The binder covers a largely hydrophobic patch on a bacterial HugZ family protein, where strands meet a helix and flanking loops, with polar and acidic side chains around the rim.

Target sequence: MENTVAKTDTGDDFSSVQSQLAGLLSSRQSLVFSTCDAQGLSELGVAPFVYDEGDFAVLLSNLAPHTQHLLHSPHIQVMLLEDEAETRQPYARVRMSVSCAAQRLARSEARSDAVFELMQARFGSIVPLLRDLDDFHVFILTPKYGRFIAGFGKAYRLEGVSVVEHLRG

Starting minibinder, 77 residues: SDDEDEELYAALASLRRRLKPAMKKQFRERGGVTKRELSAFLAFVTQVVDVPMFYELMLNAVTDEDDGLEPFLREDD

Computed backbone of the complex, before any changes:
């Protein structure tokens, strides 16, 4: 992860906070997500993921309701959060939430191969087994806007996964 | 609806029918699988499918008396 806004117009240096966000990204193996059906009703899910070139990538089945939601509306909210056991104050739990655009990859795309390789390295030999079935598809989730909570009084606005502003409240 | 439920069940059963022999093939090629590894496989695939009924379908397939996965189990390290 790169700190693309190490200094802002206010002179803030976000490199330390950006490193905390990188730590959260590297330490999680699954993400929480929300999709919406055509009626605007939300559904939450949990998915194993890899982080690749600024995007989240997940493997989804067409049989899951959330996959059908994404085919109608390619918007997905993603959250990563630290374990409760590591949280000293419930309202200051370290977490990131980002609005993402979702894109289903065709299997012929080179990026699909790269994602399967990353997933195999992370999750083991079940991945190539599922790769050989045509029931499962890679979705790229591209972060657009979000928030990062790094602790009490430490809320930040994200563009992509880059920290760009300390939110005072 | 009843028709949508039956269609979903049929699709999940079809997936299970293709997934189980693929699992057997891989487990055979690697000389078996530990209980922990099998549990991780089931947890991963049922999470990716994310339909609650599918976990039960896979569990039943794994424990099937005649065509299950117990012959492929080996001791944990």
């Amino acid at each position: 992860m790169e700190n693309t806004v190490a200094k802002t117009d206010t002179g803030d240096d976000f490199s330390s906070v950006q490193s905390q966000l990188a730590g959260l990204l590297s330490s999680r193996q699954s993400l929480v997500f929300s999709t919406c059906d055509a009626q605007g009703l939300s559904e939450l899910g949990v998915a194993p993921f890899v982080y690749d070139e600024g995007d989240f990538a997940v493997l989804l089945s067409n049989l899951a309701p959330h996959t059908q939601h994404l085919l109608h509306s390619p918007h997905i909210q993603v959250m990563l959060l630290e374990d409760e056991a590591e949280t000293r104050q419930p309202y200051a739990r370290v977490r990131m939430s980002v609005s993402c655009a979702a894109q289903r990859l065709a299997r012929s795309e080179a990026r699909s191969d790269a994602v399967f390789e990353l997933m195999q390295a992370r999750f083991g030999s079940i991945v190539p087994l599922l790769r050989d079935l045509d029931d499962f598809h890679v979705f790229i989730l591209t972060p657009k806007y979000g928030r990062f909570i790094a602790g009490f009084g430490k809320a930040y606005r994200l563009e992509g996964v880059s920290v760009v502003e300390h939110l005072r409240g | 609806s009843d028709d949508e439920d039956e269609e979903l069940y049929a699709a999940l059963a079809s997936l299970r029918r293709r997934l189980k022999p693929a699992m057997k093939k891989q487990f055979r090629e690697r000389g078996g699988v530990t209980k922990r590894e099998l549990s991780a496989f089931l947890a991963f695939v049922t999470q990716v499918v994310d339909v609650p009924m599918f976990y039960e379908l896979m569990l039943n397939a794994v424990t099937d008396e005649d065509d299950g996965l117990e012959p492929f189990l080996r001791e944990d390290d």

The binder's second helix sets Phe44 against target Pro48, Phe123, Ile126, Val127 and Leu130, while its first helix runs from target Leu63 past Asp135 to Ser125. All structures and binding outcomes here are computed predictions, not measurements. Each design is made from, and compared with, the best so far, which we call the reference.

## Design 1: F41V+V49I

In the F41V+V49I variant, the binder's predicted hold on the target is far weaker. In the reference's second helix, Phe41 rests on target Ser125 and Ile126, and Val49 on target Phe136. The variant cannot be placed reliably, so neither mutation can be singled out.

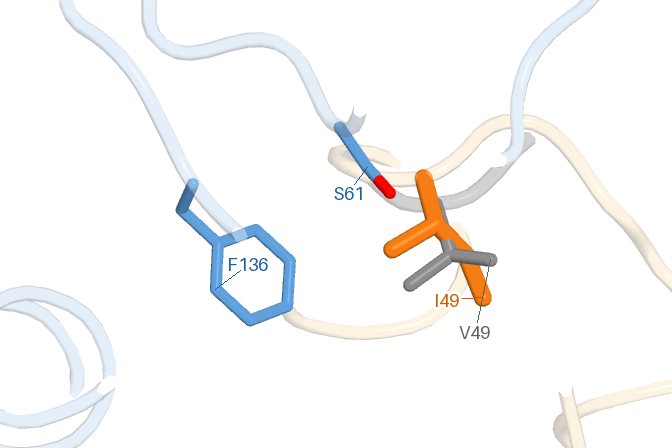
V49I near target Ser61 and Phe136, with the old side chain gray, the new one orange and target residues blue. These views use one predicted model apiece and draw its polar contacts as dashes; only those that persist from model to model count as bonds in the text.

## Design 2: L15G+F41A

In summary, L15G+F41A is a large predicted setback. Binder Leu15 normally lies against target Asp135 and Phe136. No dependable complex emerges, plausibly because both helices lose packing surface and glycine also destabilizes the first.

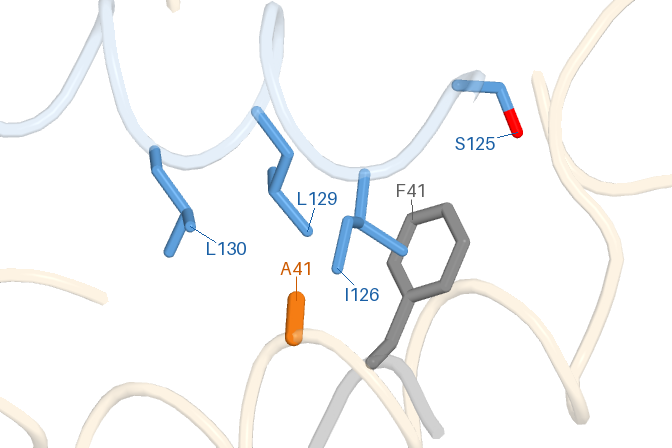
F41A beside target Ser125, Ile126, Leu129 and Leu130.

## Design 3: A22K+Q47A

With A22K+Q47A in place, the binder is predicted to outperform the reference. Binder position 22 trades target Leu129 for Leu133. Binder Ala47 gives up glutamine's hydrogen bond to the target Val46 backbone but still touches Pro48, and binder Leu19 now reaches target Leu130 and Leu133. Better hydrophobic packing may outweigh the lost bond, though the mutations' effects cannot be separated. Both are carried forward.

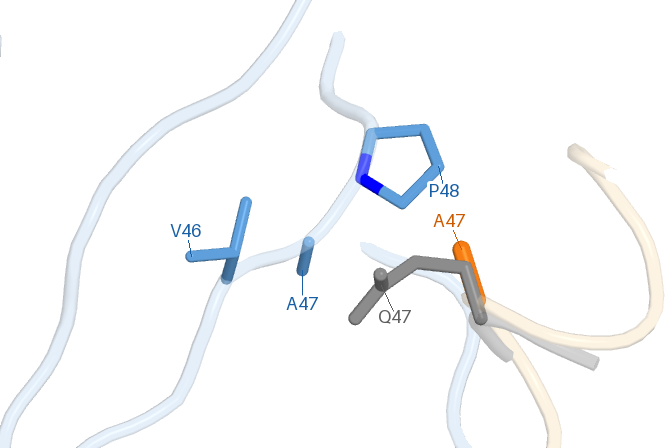
Q47A beside the target's Val46, Ala47 and Pro48.

## Design 4: L8Y+D50K

If the binder takes on L8Y+D50K, its complex is expected to form far less readily. Tyr8 leans on target Leu63, which leucine only grazes. In the binder's loop, Lys50 exchanges aspartate's hydrogen bond to target His66 for one to the Val46 backbone, and lies against Phe33, Leu60, Ala64 and His66. Despite these and other gains, binder Ala11 and Leu12 leave target Leu63, and binder Leu15 leaves target Asp135, suggesting a poorly seated first helix.

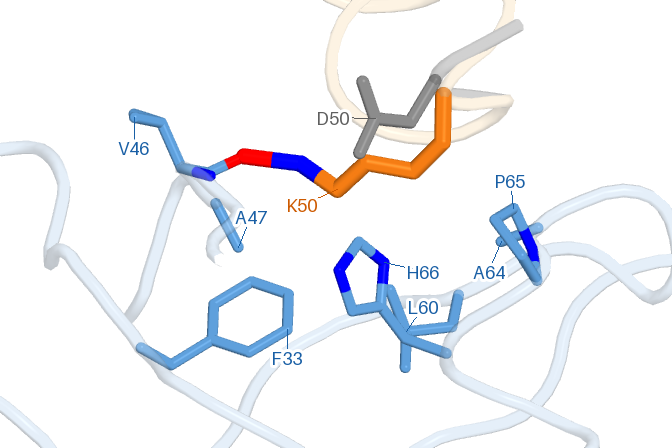
D50K among target Phe33, Val46, Leu60, Ala64 and His66.

## Design 5: L12M+R18E

For L12M+R18E, the computed verdict on binding is strongly unfavorable. In the reference, binder Leu12 touches target Leu63, and binder Arg18 forms a salt bridge with target Asp135. The variant's placement is uncertain, but glutamate would presumably turn that attraction into repulsion.

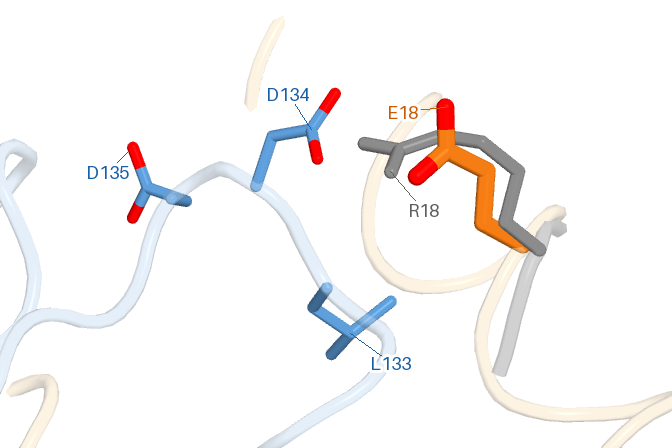
R18E near target Leu133, Asp134 and Asp135.

## Design 6: L12I+R30Y

In modelled binding, the L12I+R30Y variant is severely impaired. Ile12 only brushes target Leu63, and Tyr30 skims target Ser125 without arginine's hydrogen bond. Binder Ala11 and Leu15 also lose target Leu63 and Asp135, respectively. A new backbone hydrogen bond between binder Val48 and target Ser61 apparently cannot compensate for loosening along the first helix.

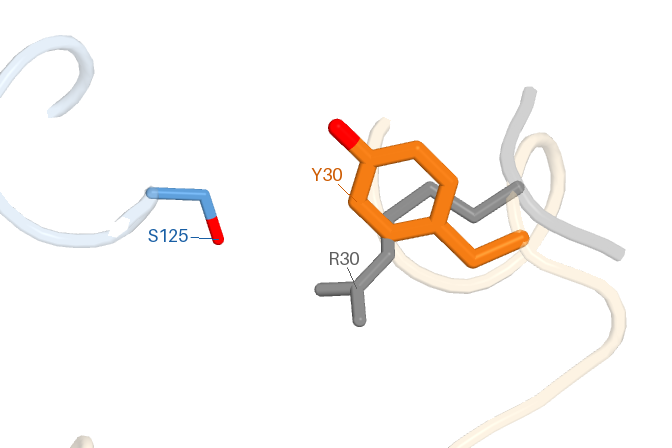
R30Y beside target Ser125.

## Design 7: F41I+V49S

The F41I+V49S variant has a much weaker predicted hold on the target. The reference's Val49 contacts target Phe136 and makes a backbone hydrogen bond to Ser61. No trustworthy arrangement is found, but serine would offer Phe136 little hydrophobic surface, and isoleucine may fit target Ile126 less well than phenylalanine.

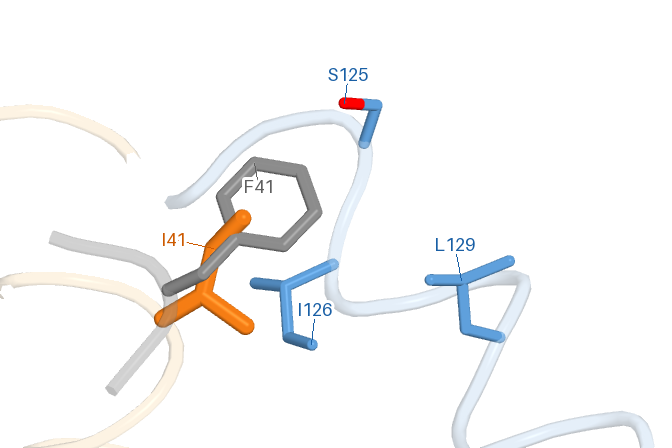
F41I, overlaid on the reference pose, near target Ser125, Ile126 and Leu129.

## Design 8: R18W+M23Q

R18W+M23Q amounts to a major computed setback. Tryptophan cannot keep the salt bridge to target Asp135, and glutamine puts a polar group where binder Met23 meets target Leu129. Either could matter, since the binder's position is unresolved.

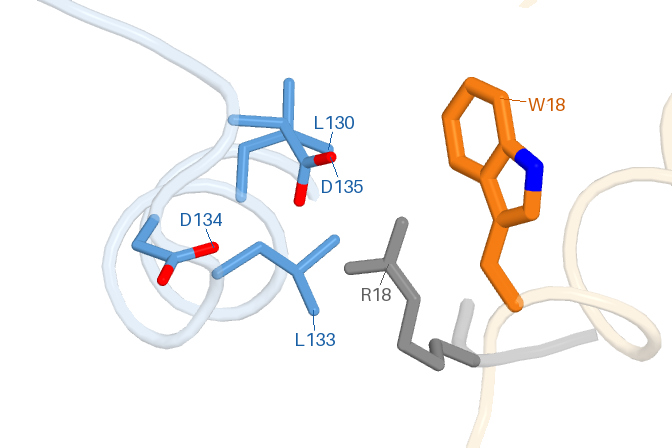
R18W, overlaid on the reference pose, near target Leu130, Leu133, Asp134 and Asp135.

## Design 9: A11L+R18M

With A11L+R18M in place, the binder is predicted to fall far short of the reference. Methionine keeps much of arginine's length but lacks its charge for target Asp135, while leucine may crowd target Leu63 where binder Ala11 fits. Without a reliable complex, both explanations remain tentative.

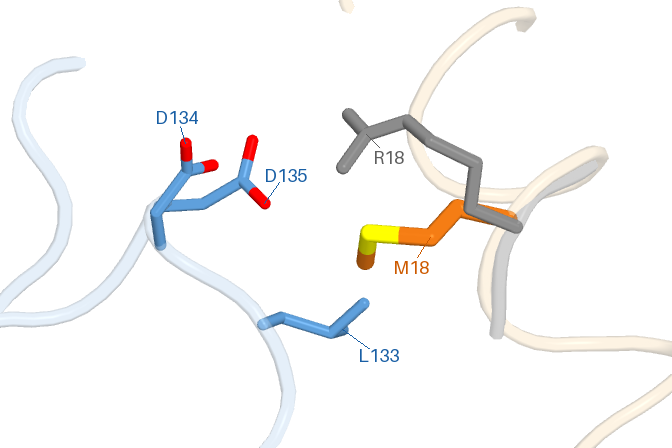
R18M, overlaid on the reference pose, near target Leu133, Asp134 and Asp135.

## Design 10: F41H+V48G

If the binder carries F41H+V48G, the complex is expected to form much less readily. Binder Val48 ordinarily nestles against target Leu59, Leu60 and Phe136. The variant has no convincing placement; glycine may fray the second helix, and histidine brings polarity next to target Ile126.

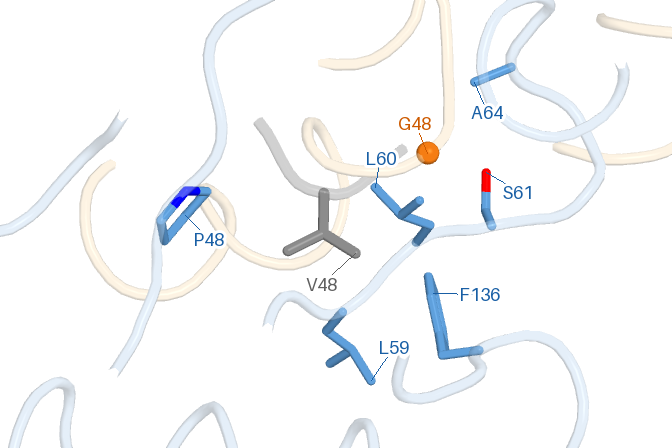
V48G, overlaid on the reference pose, among target Leu59, Leu60, Ser61 and Phe136.

## Design 11: M23F+F44V

The predicted binding verdict on M23F+F44V is very unfavorable. Valine is probably too short to fill the hydrophobic pocket that binder Phe44 occupies, and Phe23 puts a rigid ring where flexible methionine meets target Leu129. The geometry is too uncertain to divide the blame.

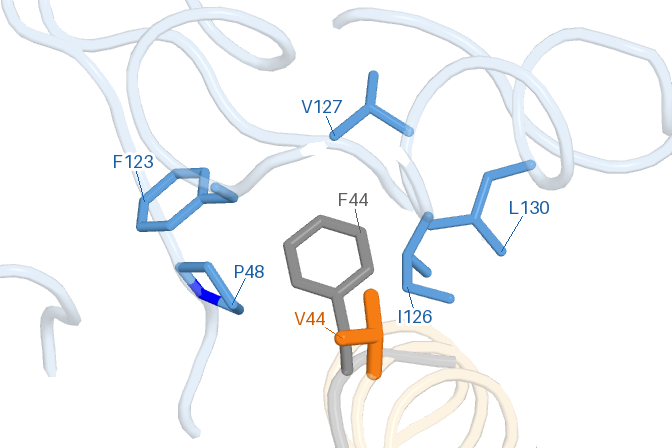
F44V among target Pro48, Phe123, Ile126, Val127 and Leu130.

## Design 12: F41M+V48A

Binding-wise, the F41M+V48A variant is predicted to be improved. Met41 keeps target Ile126 while releasing Ser125. Ala48 gives up target Leu59 and Leu60, retains Phe136 and gains a backbone-to-backbone hydrogen bond with Ser61. Binder Phe44 now also reaches target Leu59. Together, the slimmer side chains may let the second helix settle closer, with alanine preserving helicity as glycine would not. This design becomes the reference.

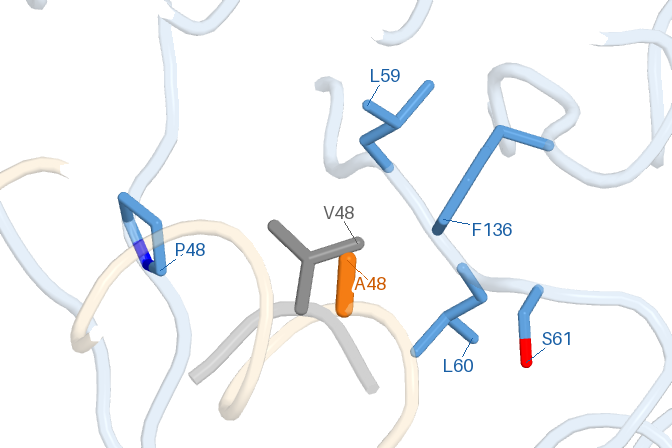
V48A among target Pro48, Leu59, Leu60, Ser61 and Phe136.

## Design 13: L15E+R18Y

In the L15E+R18Y variant, the binder's computed hold is far weaker. Binder Leu15 and Arg18 both address target Asp135 in the reference. No clear binding mode emerges, but introducing an acid there while removing the positive charge is likely to be repulsive.

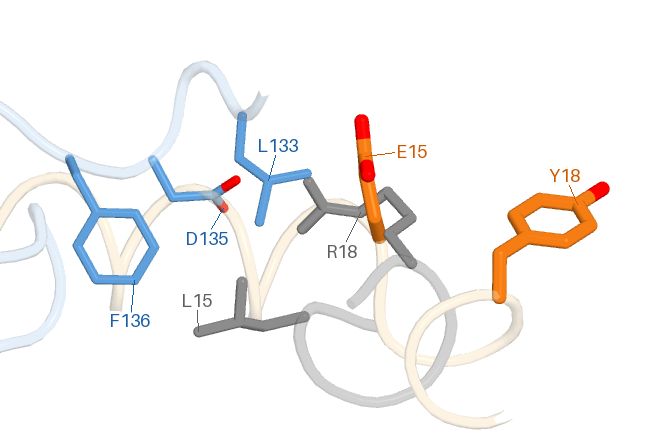
L15E+R18Y, overlaid on the reference pose, near target Leu133, Asp135 and Phe136.

## Design 14: A48N+F72Y

Overall, A48N+F72Y is a large predicted setback. Asparagine may be too bulky and polar for alanine's place beside target Phe136. Binder Phe72, in a loop, has no steady target contact, but with the complex poorly defined, an indirect effect of tyrosine remains possible.

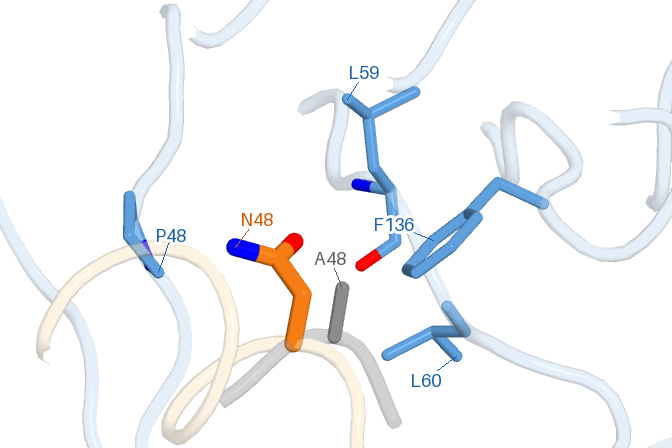
A48N among target Pro48, Leu59, Leu60 and Phe136.

## Design 15: L15V+A48L

With L15V+A48L in place, the modelled binder greatly underperforms the reference. Val15 touches target Leu63 instead of Asp135 and Phe136. Leu48 keeps target Phe136 but loses the backbone bond to Ser61, perhaps because its bulk holds the helix away from the strand.

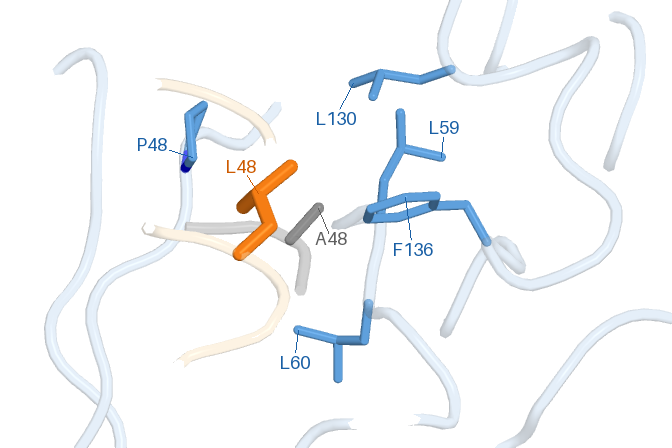
A48L among target Pro48, Leu59, Leu60, Leu130 and Phe136.

## Design 16: L15F+M41H

If the binder acquires L15F+M41H, its complex is predicted to form far less readily. Phe15 keeps leucine's partners and adds target Leu63 and Leu133, while His41 retains target Ile126 and hydrogen-bonds to Ser125. Binder Ala11 does lose target Leu63, but the contacts do not readily explain so large a drop.

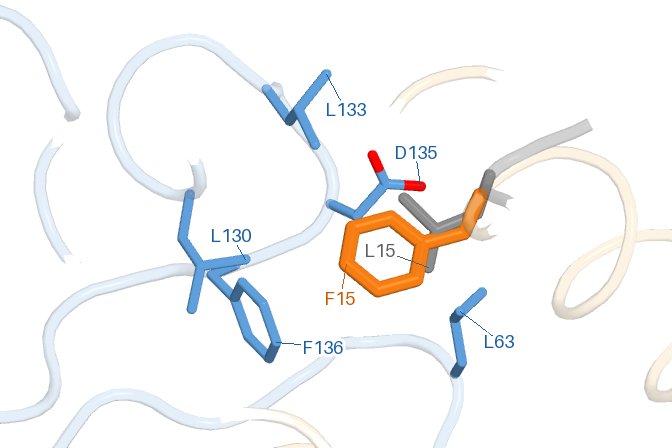
L15F among target Leu63, Leu130, Leu133, Asp135 and Phe136.

## Design 17: K22Y+A48L

For K22Y+A48L, the computed binding verdict is strongly unfavorable. In the current reference, binder Lys22 lies on target Leu133 and forms a salt bridge with Asp132. The variant cannot be positioned with confidence, but tyrosine lacks that charge, and leucine may again obstruct the approach to target Ser61.

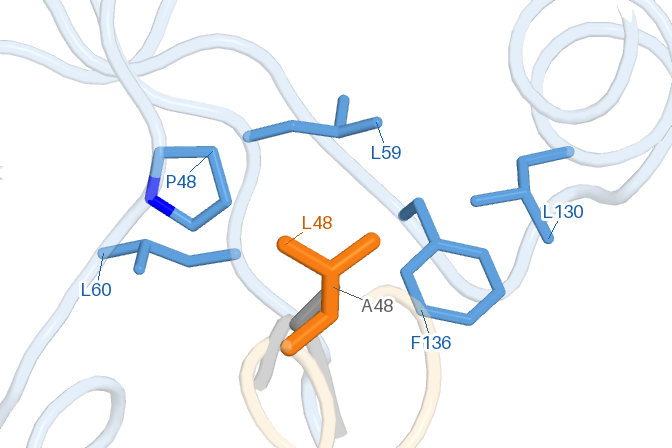
A48L surrounded by target Pro48, Leu59, Leu60, Leu130 and Phe136.

## What the target asks of a binder

The best overall is design 12, which carries A22K+F41M+Q47A+V48A. It is predicted to bind far better than the starting design, and its interface is modelled with confidence.

Final sequence: SDDEDEELYAALASLRRRLKPKMKKQFRERGGVTKRELSAMLAFVTAAVDVPMFYELMLNAVTDEDDGLEPFLREDD

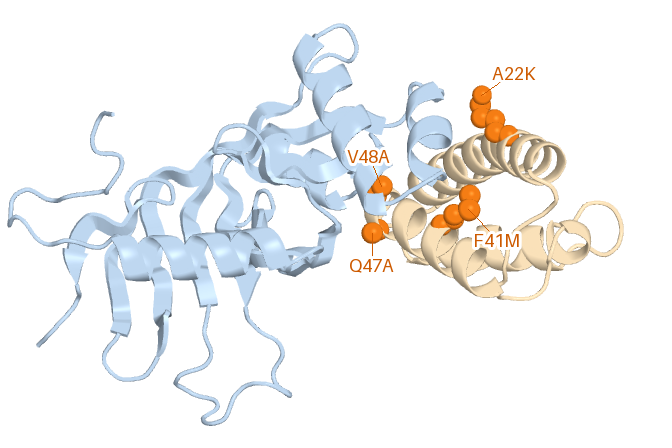
The final complex, with the target pale blue, the binder pale orange and the side chains of A22K+F41M+Q47A+V48A as orange spheres.

The predictions favor a hydrophobic center built around a large aromatic at binder position 44. Beside it, they favor flexible methionine at 41 against target Ile126, and small, helix-forming alanines at 47 and 48, where the binder approaches target Pro48 and the Ser61 backbone. Binder Leu15, Val45 and Val49 cover target Phe136, binder Leu19 and Met23 cover the target's Leu129, Leu130 and Leu133, and binder Ala11 and Leu12 hold target Leu63.

At the rim, the predictions favor positive charges at binder 18 and 22, facing target Asp135 and Asp132, and hydrogen-bonding side chains at binder 26 and 30 for target Ser125.

They disfavor designs that remove the charge at binder 18, shrink Phe44, replace Leu15, put glycine in the contact helices or enlarge Ala48. Because the mutations come in pairs, each positional preference is an inference. Extra contacts alone do not promise stronger predicted binding, particularly when binder Ala11 loses touch with target Leu63.